# Substitutions in a minibinder against UPF0102 protein A2498_00970

A glutamate stood out as the only acidic residue in the binding site on UPF0102 protein A2498_00970, from the PVC group. It lay on a strand, beside a helix presenting mostly small and nonpolar side chains. All structures and binding outcomes here were computed, not measured.

Target sequence, possibly one domain of the protein: MIRWSWFNGKSSNTPTDTGQWGEAKARQCLVAAGYQIIGSRIRVGKRDEIDLLARDGDVLVFVEVKTRASEQYGRPGDSVKRAKRHALSRAAVRYLKSLRQPPVYFRFDVVEVIGSPEHGVHEIRHICNAFPLQAPYDLPY

Starting minibinder, 82 residues: MREAIREARRLGGREVLLELFSNGRVPAPEKFHFSSFEDALRFVRERVKLPYQYMIRHPNAVGMVFARGDEEIIVTLIPLRR

Predicted starting complex, target first:
Amino acid sequence: MIRWSWFNGKSSNTPTDTGQWGEAKARQCLVAAGYQIIGSRIRVGKRDEIDLLARDGDVLVFVEVKTRASEQYGRPGDSVKRAKRHALSRAAVRYLKSLRQPPVYFRFDVVEVIGSPEHGVHEIRHICNAFPLQAPYDLPY
Amino acid sequence: MREAIREARRLGGREVLLELFSNGRVPAPEKFHFSSFEDALRFVRERVKLPYQYMIRHPNAVGMVFARGDEEIIVTLIPLRR
């Protein structure tokens, strides 16, 4: 009586999930640029998730990953909707408050992956300081 | 590739930090310093034997991705001076 379902590990690079594909590309992009990846798809509380969390020297970087088909886009900053900025701000504050020694500096970045699993990457765009911490979220210090 | 080179030159700087990352075993990029952009490009031509695929635009750096099948090398050019 042998069960196979438990040892059937999936590759981290599954082509059927465009979001996971884009996040894998964004992760490699940051590692290649010298960032230290702290985690991926970090759950914060019941409802929040951080796509990527990285360290750029002394700065903690909360990264939102967006994947788009290879269509032309003129405004990278417009890609993060207000509701998403608030959700990530809430997640970031909750994450930071859980640390015994939180970092002095943090920021929010966006990585846009232009392409698809079927056609590959056309271009990756890294947007530093894509948006500030959103009101009403705040840190005690 | 022509566009990536043009973008790297647009960022300026005389000295260039080159970070070379190979997917797989090594978790951190190798770092090389060059006194000119031309020397960095010569190094890339000599060291990287995979075909160019696409560019990564960073605020102050340009990545060039080279790949064949599952093998991938990412070169990041970071200008160090104005």

The binder's third strand paired with the target's strand through backbone hydrogen bonds to Ile124 and His126, passing the glutamate, Glu123. Neighboring binder strands covered the target's helix around Ala32. Each mutant was built on the current lead, initially the starting design, and was carried forward only if it improved on it.

## p.Ile74Gln

With p.Ile74Gln, predicted affinity fell. On the binder's fifth strand, Ile74 had rested against the target's Gln28 and Ala32, whereas glutamine reached only Ala32. A branched hydrocarbon probably suited this helix face better than a polar amide.

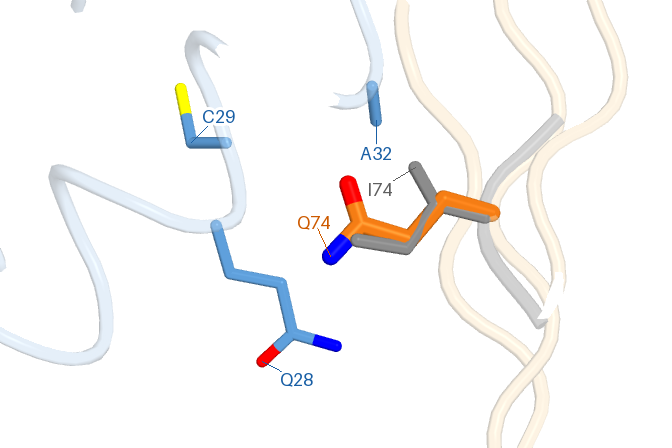
Close-up of p.Ile74Gln with Gln28, Cys29 and Ala32, showing the old side chain in gray, the new one in orange and target residues in blue. Each close-up shows one of several predicted models, with close polar atoms joined by dashes; only those that persist from model to model count as bonds in the text.

## p.Tyr54Arg + p.Arg57Tyr

Modeling suggested that, upon p.Tyr54Arg + p.Arg57Tyr, the binder lost much of its affinity. Both positions lay on the pairing strand, where Tyr54 had covered the target's Val121 and Ile124, and Arg57 had formed a salt bridge with Glu123. The mutant could not be placed reliably, and neither substitution could be blamed alone.

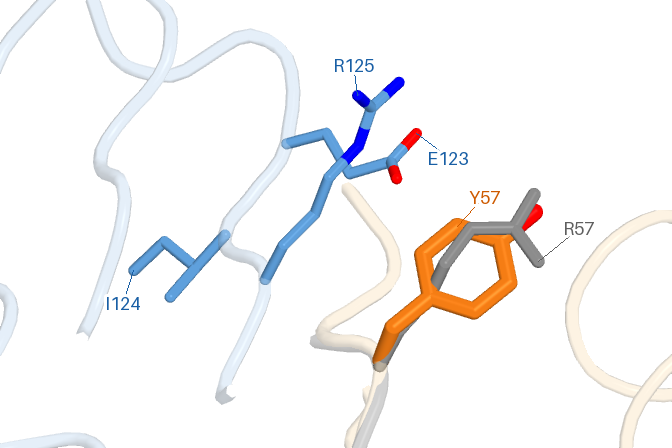
Close-up of p.Arg57Tyr, laid onto the earlier design's pose, with target Glu123, Ile124 and Arg125.

## p.Pro27Met + p.Glu72Asn

Set against the current lead, p.Pro27Met + p.Glu72Asn was predicted to bind less well. The binder's loop residue Pro27 had grazed the target's Val31, a contact methionine did not maintain. On the fifth strand, Asn72 brushed the target's Gln28 as glutamate had. These small differences did not readily explain the loss.

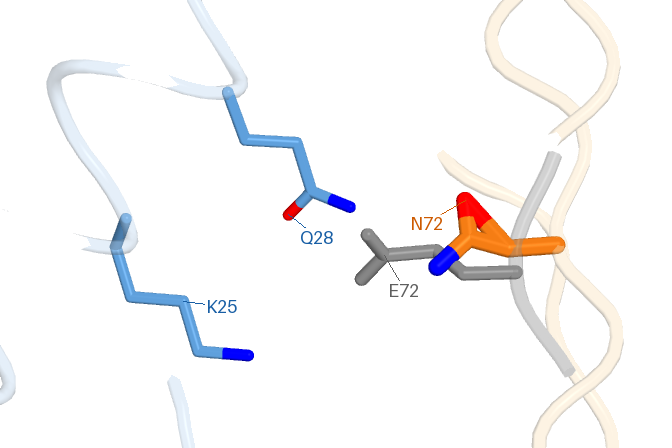
Close-up of p.Glu72Asn with target Lys25 and Gln28.

## p.Met55Glu + p.Glu72Lys

For p.Met55Glu + p.Glu72Lys, modeled affinity was greatly lowered. The binder's Met55 had made a backbone hydrogen bond to the target's Ile124, and Glu72 had skimmed Gln28, but the mutant had no dependable placement. The new charges may have been repelled by the target's Glu123 and Lys25, respectively, though neither was tested alone.

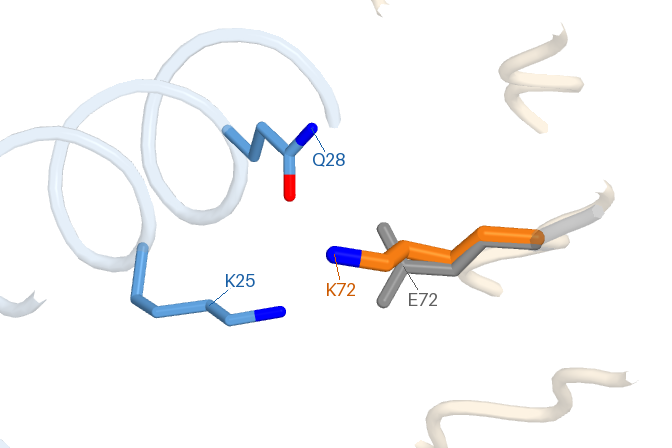
Close-up of p.Glu72Lys, laid onto the earlier design's pose, with target Lys25 and Gln28.

## p.Tyr54His + p.Glu72Leu

With p.Tyr54His + p.Glu72Leu, predicted binding went down sharply, and the complex was again uncertain. Histidine offered a smaller, more polar ring for covering the target's Val121 and Ile124. That made it a plausible cause, although leucine had also replaced the glutamate near the target's Gln28.

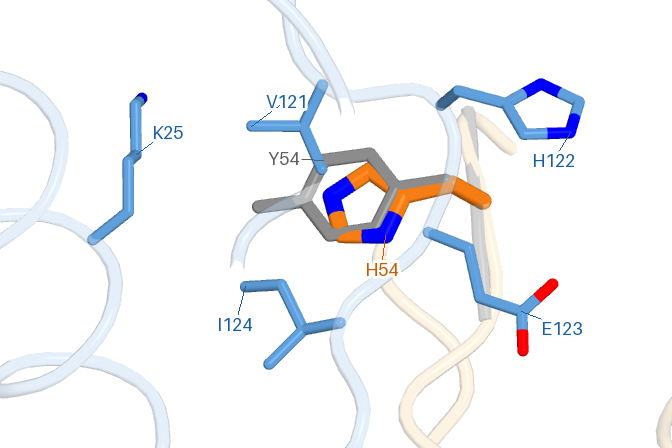
Close-up of p.Tyr54His with target Lys25, Val121, His122, Glu123 and Ile124.

## p.Phe21Ala + p.Thr76Met

The p.Phe21Ala + p.Thr76Met mutant was predicted to bind more weakly than the current lead. On the binder's first strand, Phe21 had spanned the target's Val31 and Ala32, while alanine kept only Ala32. On the fifth strand, Met76 met the target's Ala32 and Ala33 more fully than threonine had. Lost coverage of Val31 may have outweighed that gain.

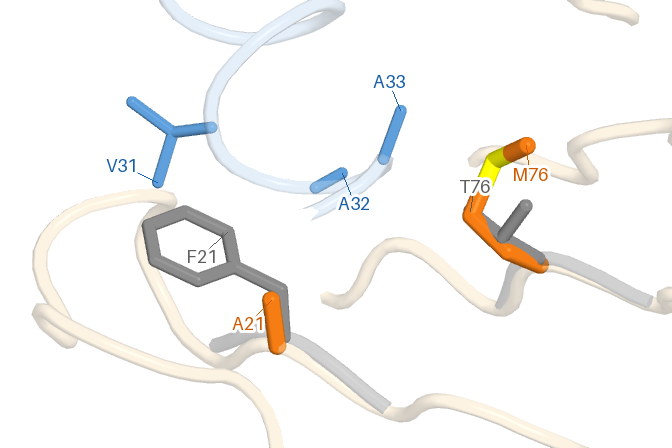
Close-up of p.Phe21Ala + p.Thr76Met with target Val31, Ala32 and Ala33.

## p.Pro29Leu + p.Phe37Leu

With p.Pro29Leu + p.Phe37Leu, predicted affinity rose, and this mutant became the current lead. On the binder's second strand, Pro29 had sat against the target's Gly34, whereas leucine lightly touched Val31, Ala32 and Gly34. Position 37, in the binder's second helix, had no lasting target contact before or after. Elsewhere, binder Met55 came to lie against the target's Glu123.

Leucine generally fits a strand better than proline, which lacks a backbone amide hydrogen. That may have helped, but the two substitutions were never separated.

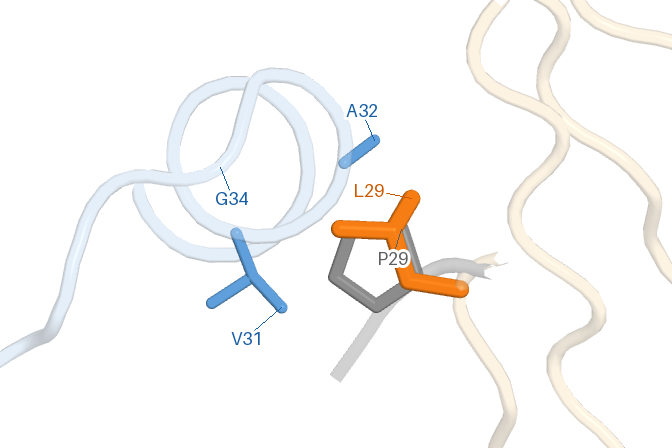
Close-up of p.Pro29Leu with target Val31, Ala32 and Gly34.

## p.Ile56Val + p.Arg57Gln

Modeling suggested that, upon p.Ile56Val + p.Arg57Gln, the binder retained its affinity. On the pairing strand, Val56 still met the target's Cys29 and Ile124. Gln57 kept the backbone hydrogen bonds but gave up arginine's side-chain contacts with the target's Glu123 and Arg125. Losing the salt bridge may have been offset by relief from Arg125's like charge.

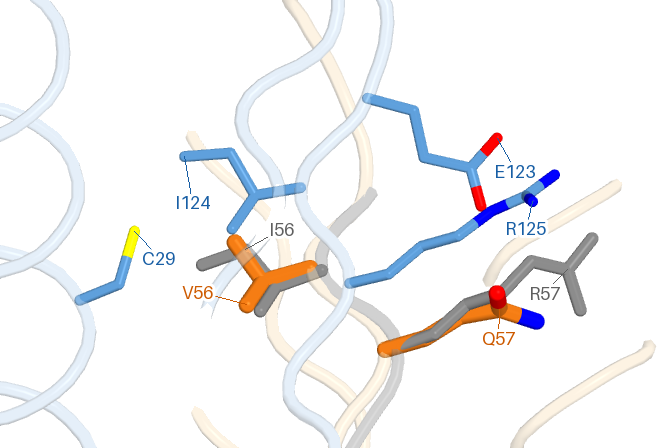
Close-up of p.Ile56Val + p.Arg57Gln with target Cys29, Glu123, Ile124 and Arg125.

## p.Arg57His + p.Thr76Leu

Set against the current lead, p.Arg57His + p.Thr76Leu was far inferior in predicted binding. Binder His57 kept the strand pairing and replaced the salt bridge to the target's Glu123 with a hydrogen bond. Leu76 leaned on the target's Ala33, where threonine had brushed both Ala32 and Ala33. Binder Glu72 also lost a hydrogen bond to the target's Gln28.

The contacts did not explain so large a drop, especially since the previous mutant had also lacked the salt bridge.

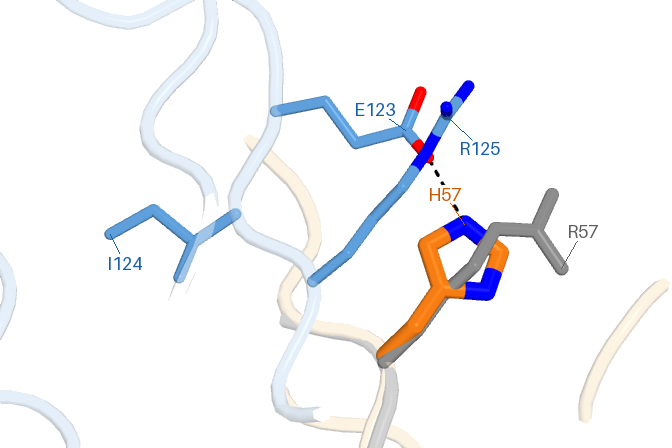
Close-up of p.Arg57His with target Glu123, Ile124 and Arg125.

## p.Phe21Met

For p.Phe21Met, modeled affinity was neither raised nor lowered. Methionine covered the target's Val31 and Ala32 as phenylalanine had. Elsewhere, binder His58 gained contact with the target's Cys29 and Ala33, while Met55 lost contact with Glu123. Position 21 seemed to need nonpolar reach more than a ring.

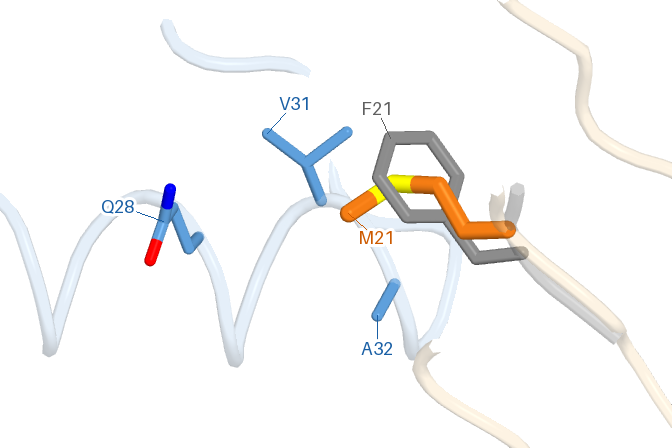
Close-up of p.Phe21Met with target Gln28, Val31 and Ala32.

## p.Glu19Phe

With p.Glu19Phe, predicted binding went up, giving a new current lead. On the binder's first strand, Glu19 had only skimmed the target's Ala32, Ala33 and Gly34. Phenylalanine settled against Ala33 and Gly34, and binder Leu29 closed onto Ala32.

Backbone carbonyls at the end of a helix carry partial negative charge and make poor neighbors for a carboxylate. Either removing the acid or adding the ring could therefore have helped.

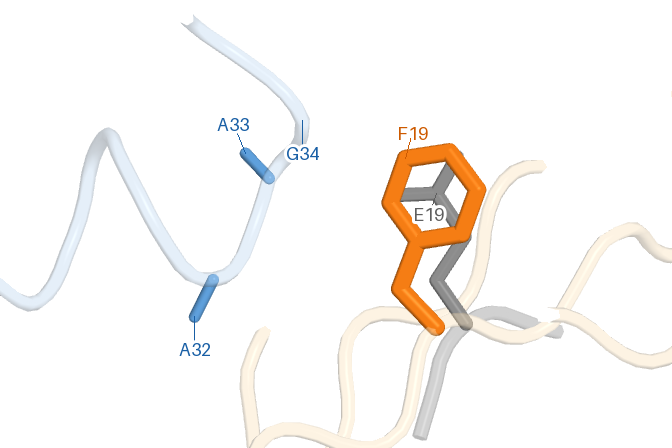
Close-up of p.Glu19Phe with target Ala32, Ala33 and Gly34.

## p.Glu72Ala

The p.Glu72Ala mutant was on par with the current lead in predicted binding. Glutamate had made glancing contact with the target's Lys25 and Gln28, and alanine held neither. This side chain apparently contributed little, so its removal alone was unlikely to explain the earlier losses involving position 72.

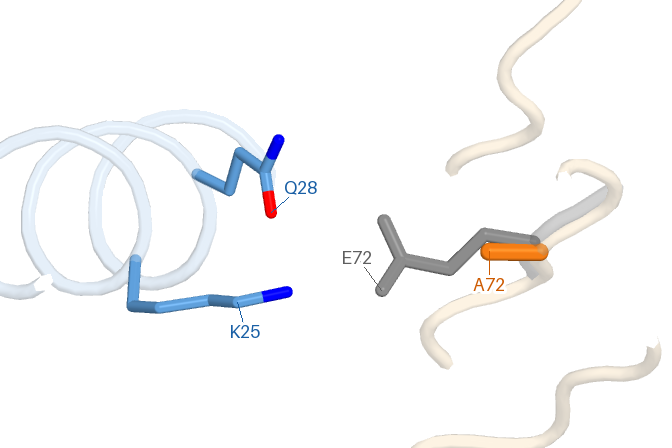
Close-up of p.Glu72Ala with target Lys25 and Gln28.

## p.Phe19Lys

With p.Phe19Lys, predicted affinity stayed about where it was. Lysine traded the ring's contacts with the target's Ala33 and Gly34 for a hydrogen bond to the Ala33 backbone, and binder Leu29 eased away from Ala32. Since such different side chains performed alike, the earlier gain may have owed much to removing glutamate.

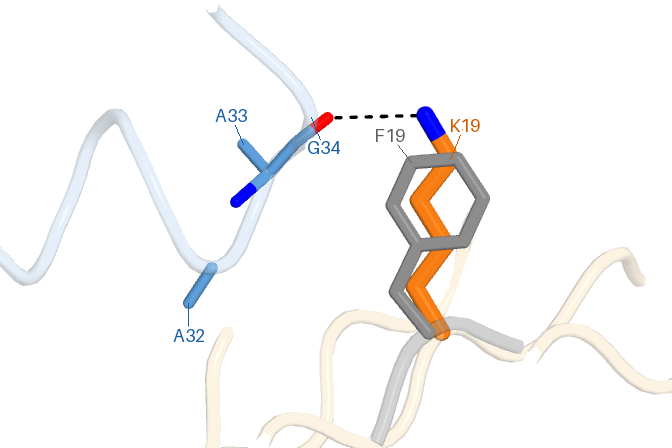
Close-up of p.Phe19Lys with target Ala32, Ala33 and Gly34.

## p.Phe19Tyr

Modeling suggested that, upon p.Phe19Tyr, the binder kept its affinity. Tyrosine lay against the target's Ala33 and Gly34 just as phenylalanine had, and its hydroxyl brought no evident benefit or penalty.

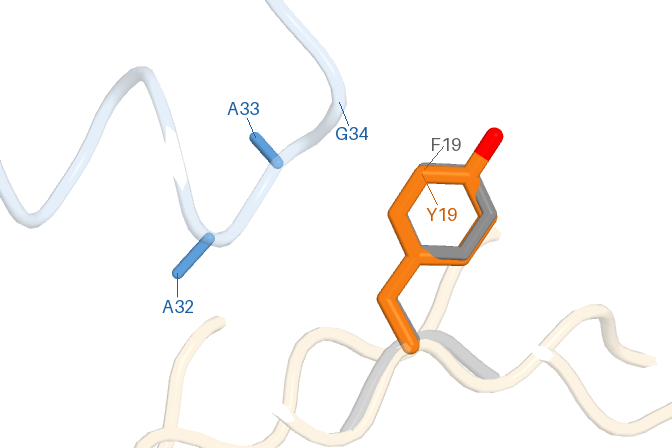
Close-up of p.Phe19Tyr with target Ala32, Ala33 and Gly34.

## p.Tyr54Gln

Set against the current lead, p.Tyr54Gln was predicted to bind far less well. Without the tyrosine that had covered the target's Val121 and Ile124, the binder could not be positioned with confidence. This single substitution isolated position 54 and agreed with the arginine and histidine mutants. The nonpolar patch probably required a broad, largely hydrophobic partner.

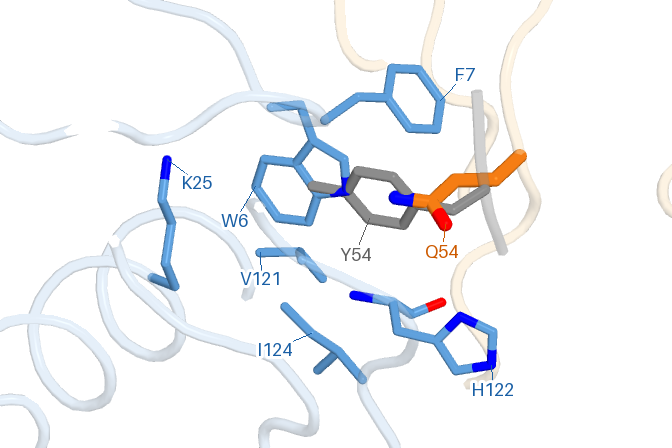
Close-up of p.Tyr54Gln with target Trp6, Phe7, Lys25, Val121, His122 and Ile124.

## p.Met55Arg

For p.Met55Arg, modeled affinity was essentially unchanged. Arginine preserved methionine's backbone bond to the target's Ile124 and its contact with Glu123, and added a salt bridge to Glu123. Binder Glu3 also no longer sat close to that like charge. Exposed ion pairs often yield little because water competes for both partners, which may have applied here.

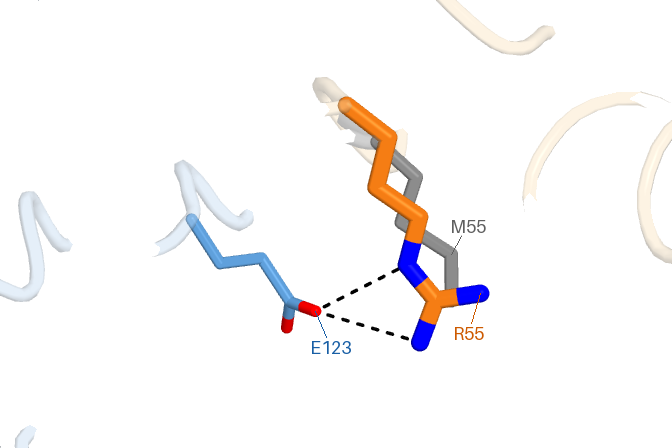
Close-up of p.Met55Arg with target Glu123.

## p.Ile56Val

With p.Ile56Val, now on its own, predicted binding stayed put. Valine met the target's Cys29 and Ile124 as isoleucine had, although binder Met55 slipped away from Glu123. Both residues are branched, nonpolar and suited to strands, and the extra carbon appeared dispensable.

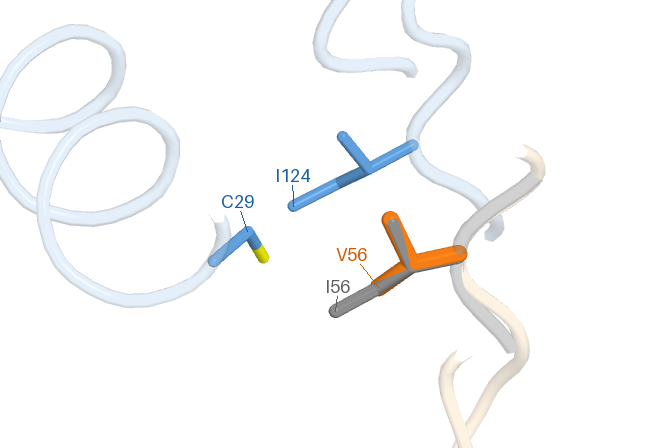
Close-up of p.Ile56Val with target Cys29 and Ile124.

## p.Ser35Pro

The p.Ser35Pro mutant matched the current lead in predicted binding. Neither serine nor proline at this binder loop position made sustained contact with the target, consistent with the lack of effect.

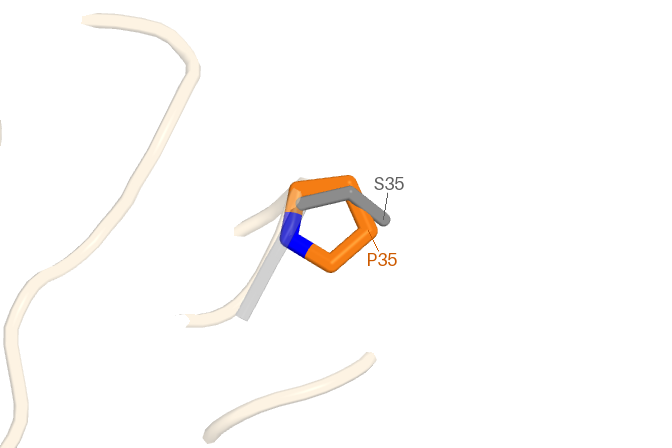
Close-up of p.Ser35Pro, with no target residue near enough to be drawn.

## The final design

The best design carried p.Glu19Phe + p.Pro29Leu + p.Phe37Leu. It was predicted to bind far better than the starting design, and its interface was modeled with confidence.

Final sequence: MREAIREARRLGGREVLLFLFSNGRVPALEKFHFSSLEDALRFVRERVKLPYQYMIRHPNAVGMVFARGDEEIIVTLIPLRR

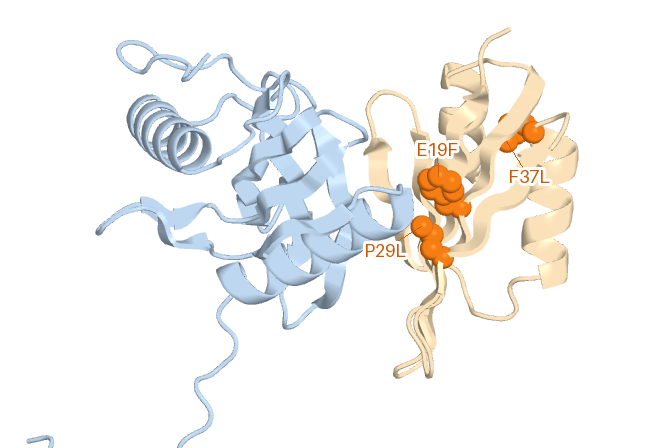
The whole final complex, with the target in pale blue, the binder in pale orange and the side chains that differ from the start as orange spheres.

## What the predictions favored

The predictions favored a binder strand paired with the target's Ile124 and His126 through the backbones of positions 55 and 57. Tyr54, over the target's Val121 and Ile124, was the clearest side-chain requirement, and position 56 accepted isoleucine or valine against Cys29. Binder His58 and Pro59 extended the interface to the target's His126 and Cys128 but were never varied. Salt bridges to Glu123 appeared optional, with methionine or arginine tolerated at 55 and arginine or glutamine at 57.

Over the target's helix, the models favored Ile74 against Gln28 and Ala32, and a sizable nonpolar residue at 21 against Val31 and Ala32. Near the target's Ala33 and Gly34, position 19 did best with phenylalanine, tyrosine or lysine. Leu29 and Leu37 were supported only as a pair. Binder Thr76, which hydrogen-bonded to the target's Ala32 backbone in the final model, seemed worth keeping, since both mutants that enlarged it lost ground, though each carried a second substitution.

The predictions argued against smaller or more polar replacements for Tyr54, glutamine at 74 and glutamate at 19. On the weaker evidence of paired substitutions, they also discouraged an acid at 55, histidine or tyrosine at 57, and alanine at 21.